Minibinder design against a bacterial RNA 2',3'-cyclic phosphodiesterase

Target sequence: MGRGHCRVKERTNLKCYKTPVRLFLAVDIPEYQRAELARLCHGVENARWTPPAQFHCTLRFLGEVKDSRLPELKAALALLRRPAFTCRVSGVGCFPPLPEAGRGARVLWAALQPRGELAALKQSLDRALEAFGPDEEREFTPHITLARLKNAAPQAVAGWLQRHATLSLPEFSLRDIALYASELKPEGALHQVLGRFGAS

Starting binder: MSELREEIREFMRRYPGRISDELYEALKRVLDAEDEEIEDALMEIVTMLEEERNWAFFRELNEIFQRYEERLRR

Predicted structure:
């Protein structure tokens, strides 16, 4: 380490910065619904379809959290109590939403319902996690990302949305909330489960 | 192409201290990218902003990206 030559300038330039690991809290999608959603993942050129193993609905993005704070974070989450309710995957959409999507959509998604109970759960999480900063998401749209798009034709996106407009999958029970670590790579995000919280 | 990069530089100047290190580096990658790499670099930024739930920056940067892509469709 004390040799000195490569550590000085190379370590301070932008190419030497740490690779960040970002945390988020999400609802996992059960295997049946996951397999059904995978059947929608085609028919748009220039789409990068989300691997079905990574389907989830994010409730709270935390960003970078120091390893030394993980016990505190997990302790706050372990105190979380949630009312039991069922969820349903119903409907599809895109970001930006129509009519903005007519100029170029970036994300195709499936909706997770019910919005009201999911928003209440998110509010409980945000209160439990005040020590980890405010949630900056102003409008919560519970969704499952199915694709990210580069230069997709607007007509192809509109066609996909129309074909799947009546998507409705069987209900499932929300069982727990998963804490994920995410590392962004050129080919997409890599996710690792760090813990599960909230008794069924 | 040069219009895309200038619009990105203007965005970066408007928000000093408000752009995360990760977003800053992703934007720099677009500025440094070869022409054939641009669309993948834009997708990286879209992925990051959707994951962060940063809808304000998502909308603003997406308008810049849409103008670039409309120029490509000509």
């Amino acid at each position: 380490m004390g040799r000195g030559h490569c550590r000085v300038k190379e370590r301070t330039n932008l190419k030497c910065y740490k690779t960040p690991v970002r945390l988020f809290l999400a609802v996992d999608i059960p295997e049946y619904q996951r397999a059904e959603l995978a059947r929608l993942c085609h028919g748009v050129e220039n789409a990068r379809w989300t691997p079905p193993a990574q389907f989830h609905c994010t409730l709270r993005f935390l960003g970078e959290v120091k390893d030394s704070r993980l016990p505190e974070l997990k302790a706050a989450l372990a105190l979380l109590r949630r009312p039991a309710f069922t969820c349903r995957v119903s409907g599809v959409g895109c970001f930006p939403p129509l009519p903005e999507a007519g100029r170029g959509a970036r994300v195709l998604w499936a909706a997770l319902q019910p919005r009201g109970e999911l928003a209440a759960l998110k509010q409980s999480l945000d209160r439990a996690l005040e020590a980890f900063g405010p949630d900056e998401e102003r409008e919560f749209t519970p969704h499952i990302t199915l694709a990210r798009l580069k230069n997709a034709a607007p007509q192809a996106v509109a066609g996909w949305l129309q074909r799947h407009a009546t998507l409705s999958l069987p209900e499932f029970s929300l069982r727990d909330i998963a804490l994920y670590a995410s590392e962004l790579k050129p080919e997409g995000a890599l996710h690792q489960v760090l813990g599960r919280f909230g008794a069924s | 192409m040069s219009e895309l990069r200038e619009e990105i530089r203007e965005f970066m100047r408007r928000y000093p201290g408000r752009i995360s290190d990760e977003l800053y580096e992703a934007l720099k990658r677009v500025l440094d990218a070869e022409d054939e790499e641009i669309e993948d670099a834009l997708m990286e930024i879209v992925t990051m902003l959707e994951e962060e739930r940063n809808w304000a920056f998502f909308r603003e940067l997406n308008e810049i990206f849409q103008r670039y892509e409309e120029r490509l469709r000509r």

All structures and effects described here were computed with a structural model and have not been verified by measurement.

Mutant 1. The swap F65N, in the binder's helix 4, was predicted to bind far worse than the starting design. Both side chains only grazed target R106, so the direct contact did not explain the drop. On helix 3, binder M43 shifted from target R48 and K150 toward R106, and binder V46 lost R106. The phenylalanine may have supported the binder's own helix packing, which a small polar residue would do poorly.

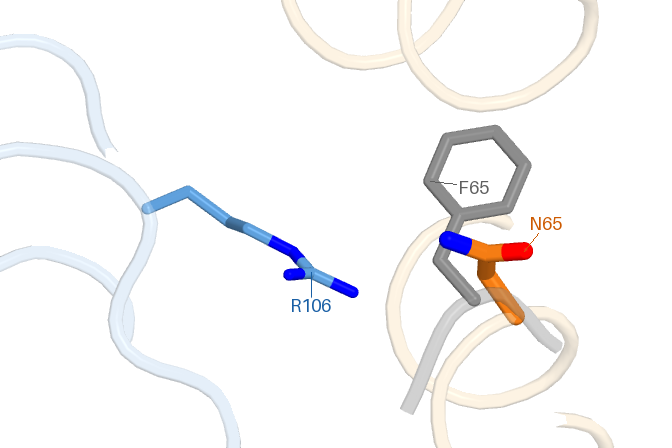
F65N beside target R106, with the old side chain in gray, the new one in orange and target residues in blue. Throughout, dashed lines are the polar contacts of just the one model drawn; the discussion ignores those that don't recur across predictions.

Mutant 2. With E50D in helix 3 and R53E in the following loop, predicted affinity decreased sharply, and the binder could not be placed reliably. E50 had touched target V107, hydrogen-bonded to H143 and T145 and formed a salt bridge with R148, partners a shorter aspartate might not reach. R53 had contacted target T58 and paired with E137, which a glutamate would probably repel. Either swap could have been responsible.

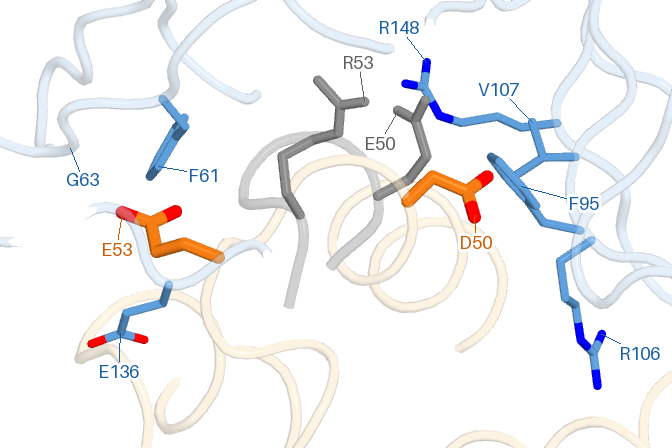
E50D and R53E laid onto the earlier pose, near target F61, F95, V107, E136 and R148.

Mutant 3. M43Q in helix 3 with R73N in helix 4 was predicted to be strongly deleterious, leaving no dependable model of the complex. M43 had rested against target R48, L149 and K150, where a leucine and long side-chain stems plausibly favor a nonpolar partner over glutamine. R73 had hydrogen-bonded to target N151. The two effects could not be separated.

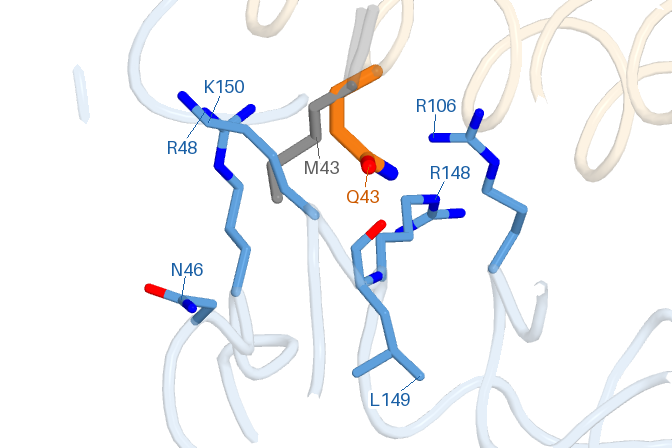
M43Q among target R48, R106, R148, L149 and K150.

Mutant 4. Combining E25T in helix 2 with E69K in helix 4 was expected to reduce affinity greatly, and the binding mode became uncertain. E25 had no lasting contact with the target, whereas E69 had formed a salt bridge with target R106 and touched N151. A lysine facing that arginine was the likelier problem, although it was not tested alone.

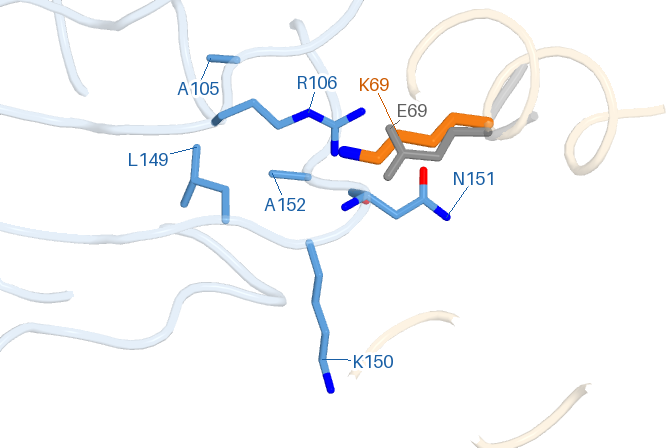
E69K laid onto the earlier pose, near target R106, K150 and N151.

Mutant 5. The pair R29K (helix 2) and E51A (helix 3) was predicted to be neutral and was not kept. Neither residue at binder position 29 engaged the target. A51 gave up the glutamate's salt bridge with target R22 and only brushed F61. That bridge seemed dispensable, perhaps because binder E22 and E52 also paired with the same arginine.

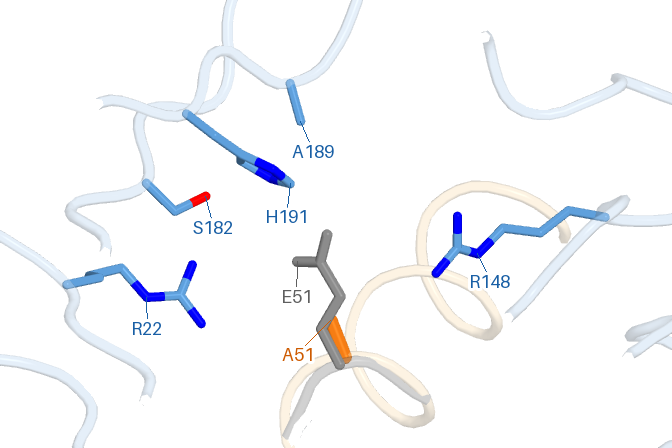
E51A near target R22, R148 and S182.

Mutant 6. For E39H, in helix 3, predicted affinity was much lower, and the model found no convincing placement. The glutamate had lain against target K150 and hydrogen-bonded to N151. A mostly uncharged, stiffer histidine probably lost the attraction to the lysine and fitted this loop less well.

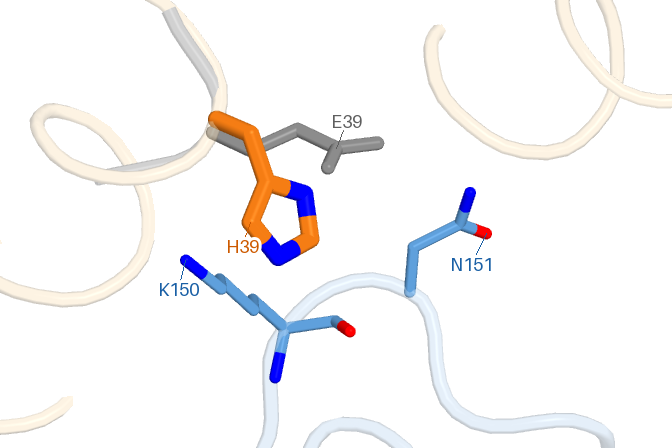
E39H laid onto the earlier pose, beside target K150 and N151.

Mutant 7. M48I, in helix 3, was predicted to bind better, and this mutant replaced the starting binder as the best design so far. The methionine had only skimmed target R22, while the isoleucine settled against L184. Binder E50 also fitted more closely against target T145, and E51 gained a hydrogen bond to S182. A compact, branched side chain meeting a leucine may have helped seat the helix.

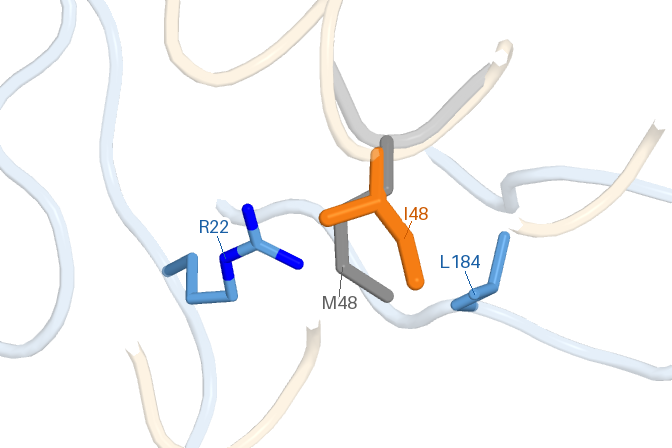
M48I next to target R22 and L184.

Mutant 8. The loop swap R53L left predicted affinity about the same as that of the M48I design, which was retained. Leucine touched target T58 and E137 as arginine had, suggesting that a positive charge was not required here. Binder I48 lost its contact with target L184 and E51 its bond to S182, with no evident net cost.

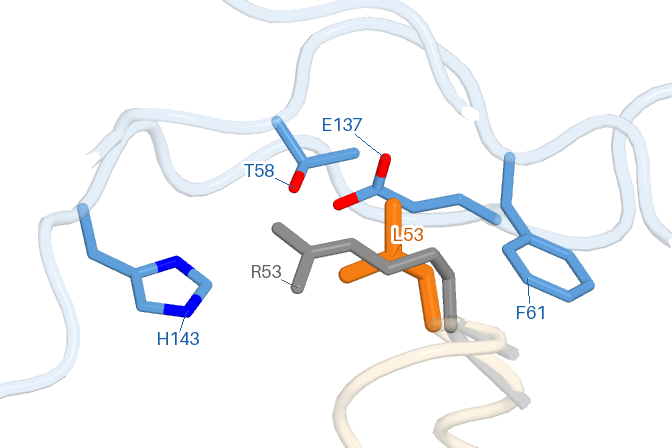
R53L among target T58, F61, E137 and H143.

Mutant 9. Predicted affinity increased with E44Y in helix 3 and Q66V in helix 4, and both joined M48I in the best design so far. E44 had touched only target L184, but the tyrosine extended across L184, K185 and P186, a surface that plausibly suits a broad aromatic ring. V66 kept the glutamine's contact with target R103 and lost G104, while binder E69 regained N151. The tyrosine offered the more obvious explanation, but neither swap was tested separately.

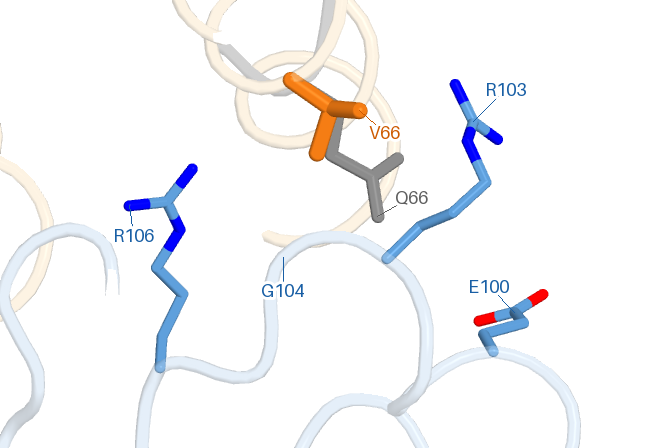
Q66V near target R103, G104 and R106.

Mutant 10. M43F, in helix 3, was predicted to bind about as well as the best design so far and was set aside. Phenylalanine met the same target residues as methionine (R48, R148, L149 and K150), so the patch apparently accepted either large nonpolar side chain. Binder R53 gained a hydrogen bond to target H143, while E69 and R73 lost N151 and E50 fitted less closely against T145.

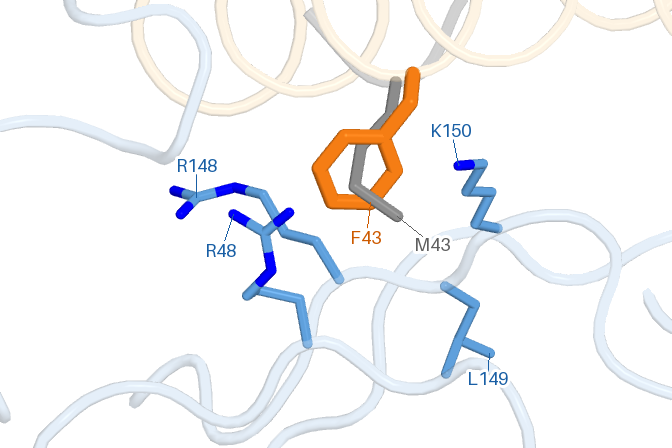
M43F against target R48, R148, L149 and K150.

Mutant 11. R59F, in helix 4, was expected to have little effect on affinity and was not carried forward. The arginine had made no persistent target contact, and the phenylalanine reached target P96 and P97. Aromatic rings often stack well with proline, but this added contact brought no clear predicted benefit.

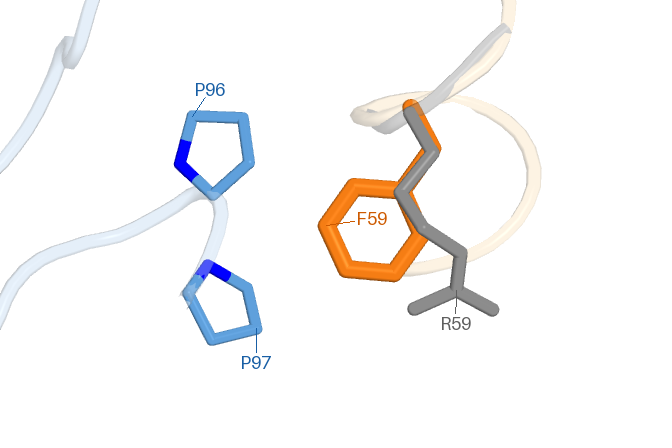
R59F beside target P96 and P97.

Mutant 12. V46Y, in helix 3, was predicted to be deleterious. Tyrosine kept the valine's contact with target R106 and added a hydrogen bond to it, but binder N62 no longer lay against that arginine. The large ring may have crowded a closely fitted site, costing more than the new bond returned.

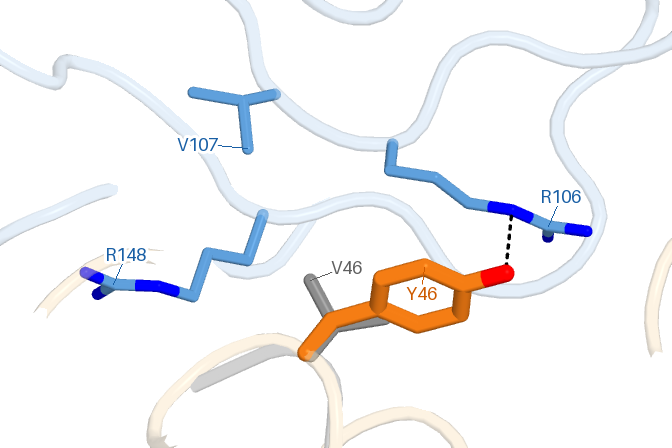
V46Y near target R106, V107 and R148.

Mutant 13. Predicted affinity was essentially unchanged by E22D in helix 2, and the swap was not adopted. Aspartate preserved the salt bridge with target R22 and the contact with L184, so the shorter acid evidently still reached its partners.

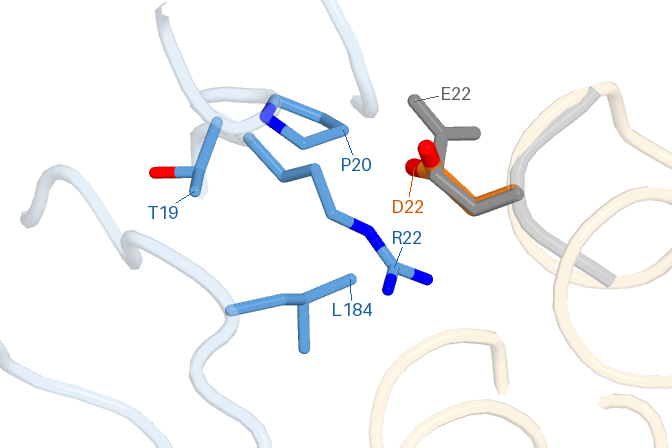
E22D near target P20, R22 and L184.

Mutant 14. E22V in helix 2 together with V46I in helix 3 was predicted to be neutral, and neither was kept. Binder V22 lost the salt bridge but still touched target R22, and it traded L184 for P20. An acid therefore seemed optional here. I46 contacted target R106 as valine had, consistent with room for a slightly larger aliphatic residue, though not for tyrosine.

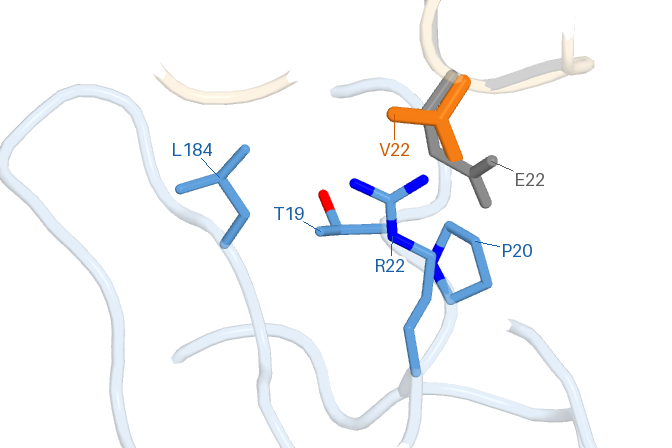
E22V near target P20, R22 and L184.

Mutant 15. The helix 4 swap F58S was expected to reduce affinity. Phenylalanine had nestled among target F95, P96, R106 and V107, and serine held none of these contacts. Binder W55 picked up P96 and V107, and V46 reached R148, but binder E50 lost its hydrogen bond to target H143, D40 its salt bridge to K150 and E22 its contact with L184. Vacating this largely hydrophobic patch probably loosened the wider interface.

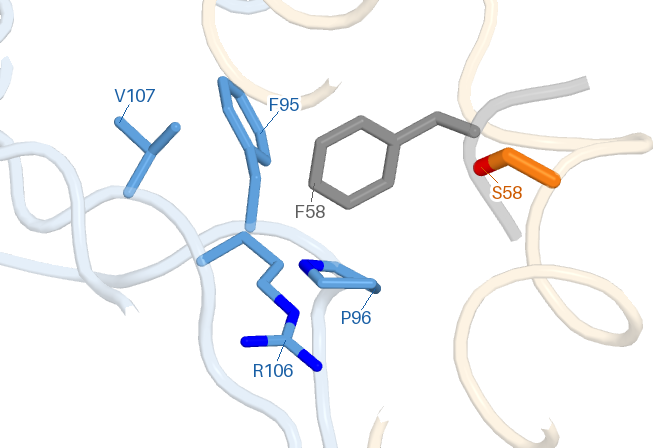
F58S facing target F95, P96, R106 and V107.

Mutant 16. With E51R, in helix 3, the binder was predicted to bind worse. The glutamate had paired with target R22, touched F61 and hydrogen-bonded to S182. Arginine touched R22, F61 and L184 but brought a positive charge close to R22, and binder E22 and I48 both lost L184. Since alanine had been tolerated in mutant 5, repulsion and crowding were likelier causes than the missing salt bridge.

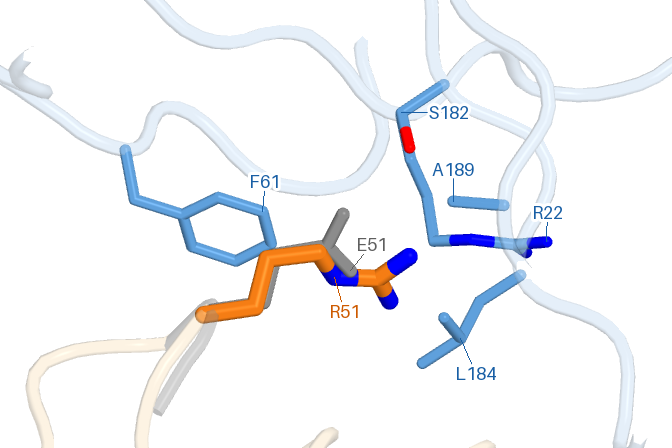
E51R among target R22, F61, S182 and L184.

Mutant 17. N62R, in helix 4, lowered predicted affinity greatly and left the binder's position unresolved. The asparagine had hydrogen-bonded to the backbone of target G104 and to R106, against which it also lay. A long, positive side chain probably could not reproduce those short-range bonds and would be repelled by target R103 and R106.

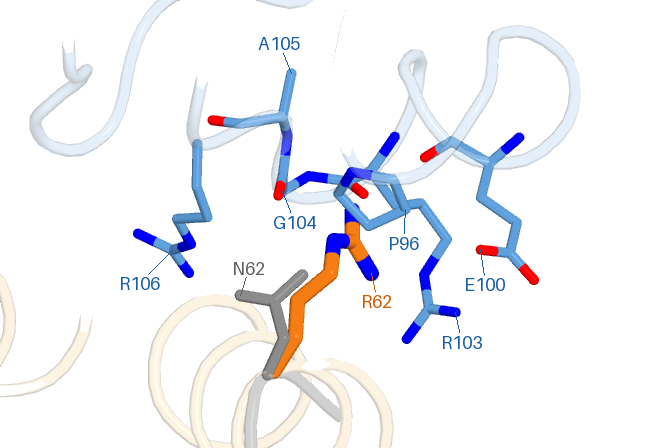
N62R laid onto the earlier pose, near target R103, G104 and R106.

The best design overall was mutant 9, carrying E44Y, M48I and Q66V. It was predicted to bind far better than the starting design, with a confidently modelled interface.

Final binder: MSELREEIREFMRRYPGRISDELYEALKRVLDAEDEEIEDALMYIVTILEEERNWAFFRELNEIFVRYEERLRR

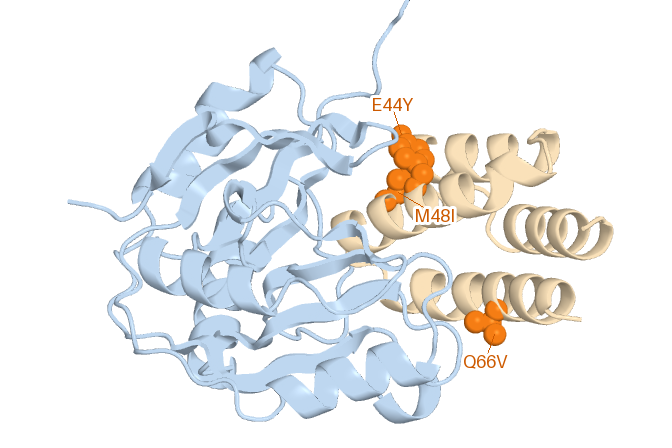
The final complex, with the target in pale blue, the binder in pale orange and the side chains that differ from the start as orange spheres.

The predictions favored a binder that met this arginine- and lysine-rich surface with acids and well-fitted nonpolar side chains, mainly on helices 3 and 4. Nonpolar preferences included an aromatic residue at binder position 58 for target F95, P96 and V107, methionine or phenylalanine at 43 near target L149, and valine or isoleucine at 46 against target R106. Isoleucine at 48 was favored beside target L184, as was tyrosine at 44 along L184 to P186, though only in combination with V66. Binder F65 was worth keeping despite its minimal target contact.

Among polar residues, the predictions favored binder E39 by target K150 and the small hydrogen-bonding N62 by target G104 and R106. Binder E50 (facing target H143, T145 and R148) and E69 (facing R106) also appeared important, on the weaker evidence of paired swaps. Positions 22, 53 and 59 tolerated the nonpolar replacements tested in their stead, and 51 tolerated alanine. The changes to avoid were positive charges near the target's arginines, as at 51, 62 and probably 69, a bulky ring at 46, and small polar replacements for the phenylalanines at 58 and 65.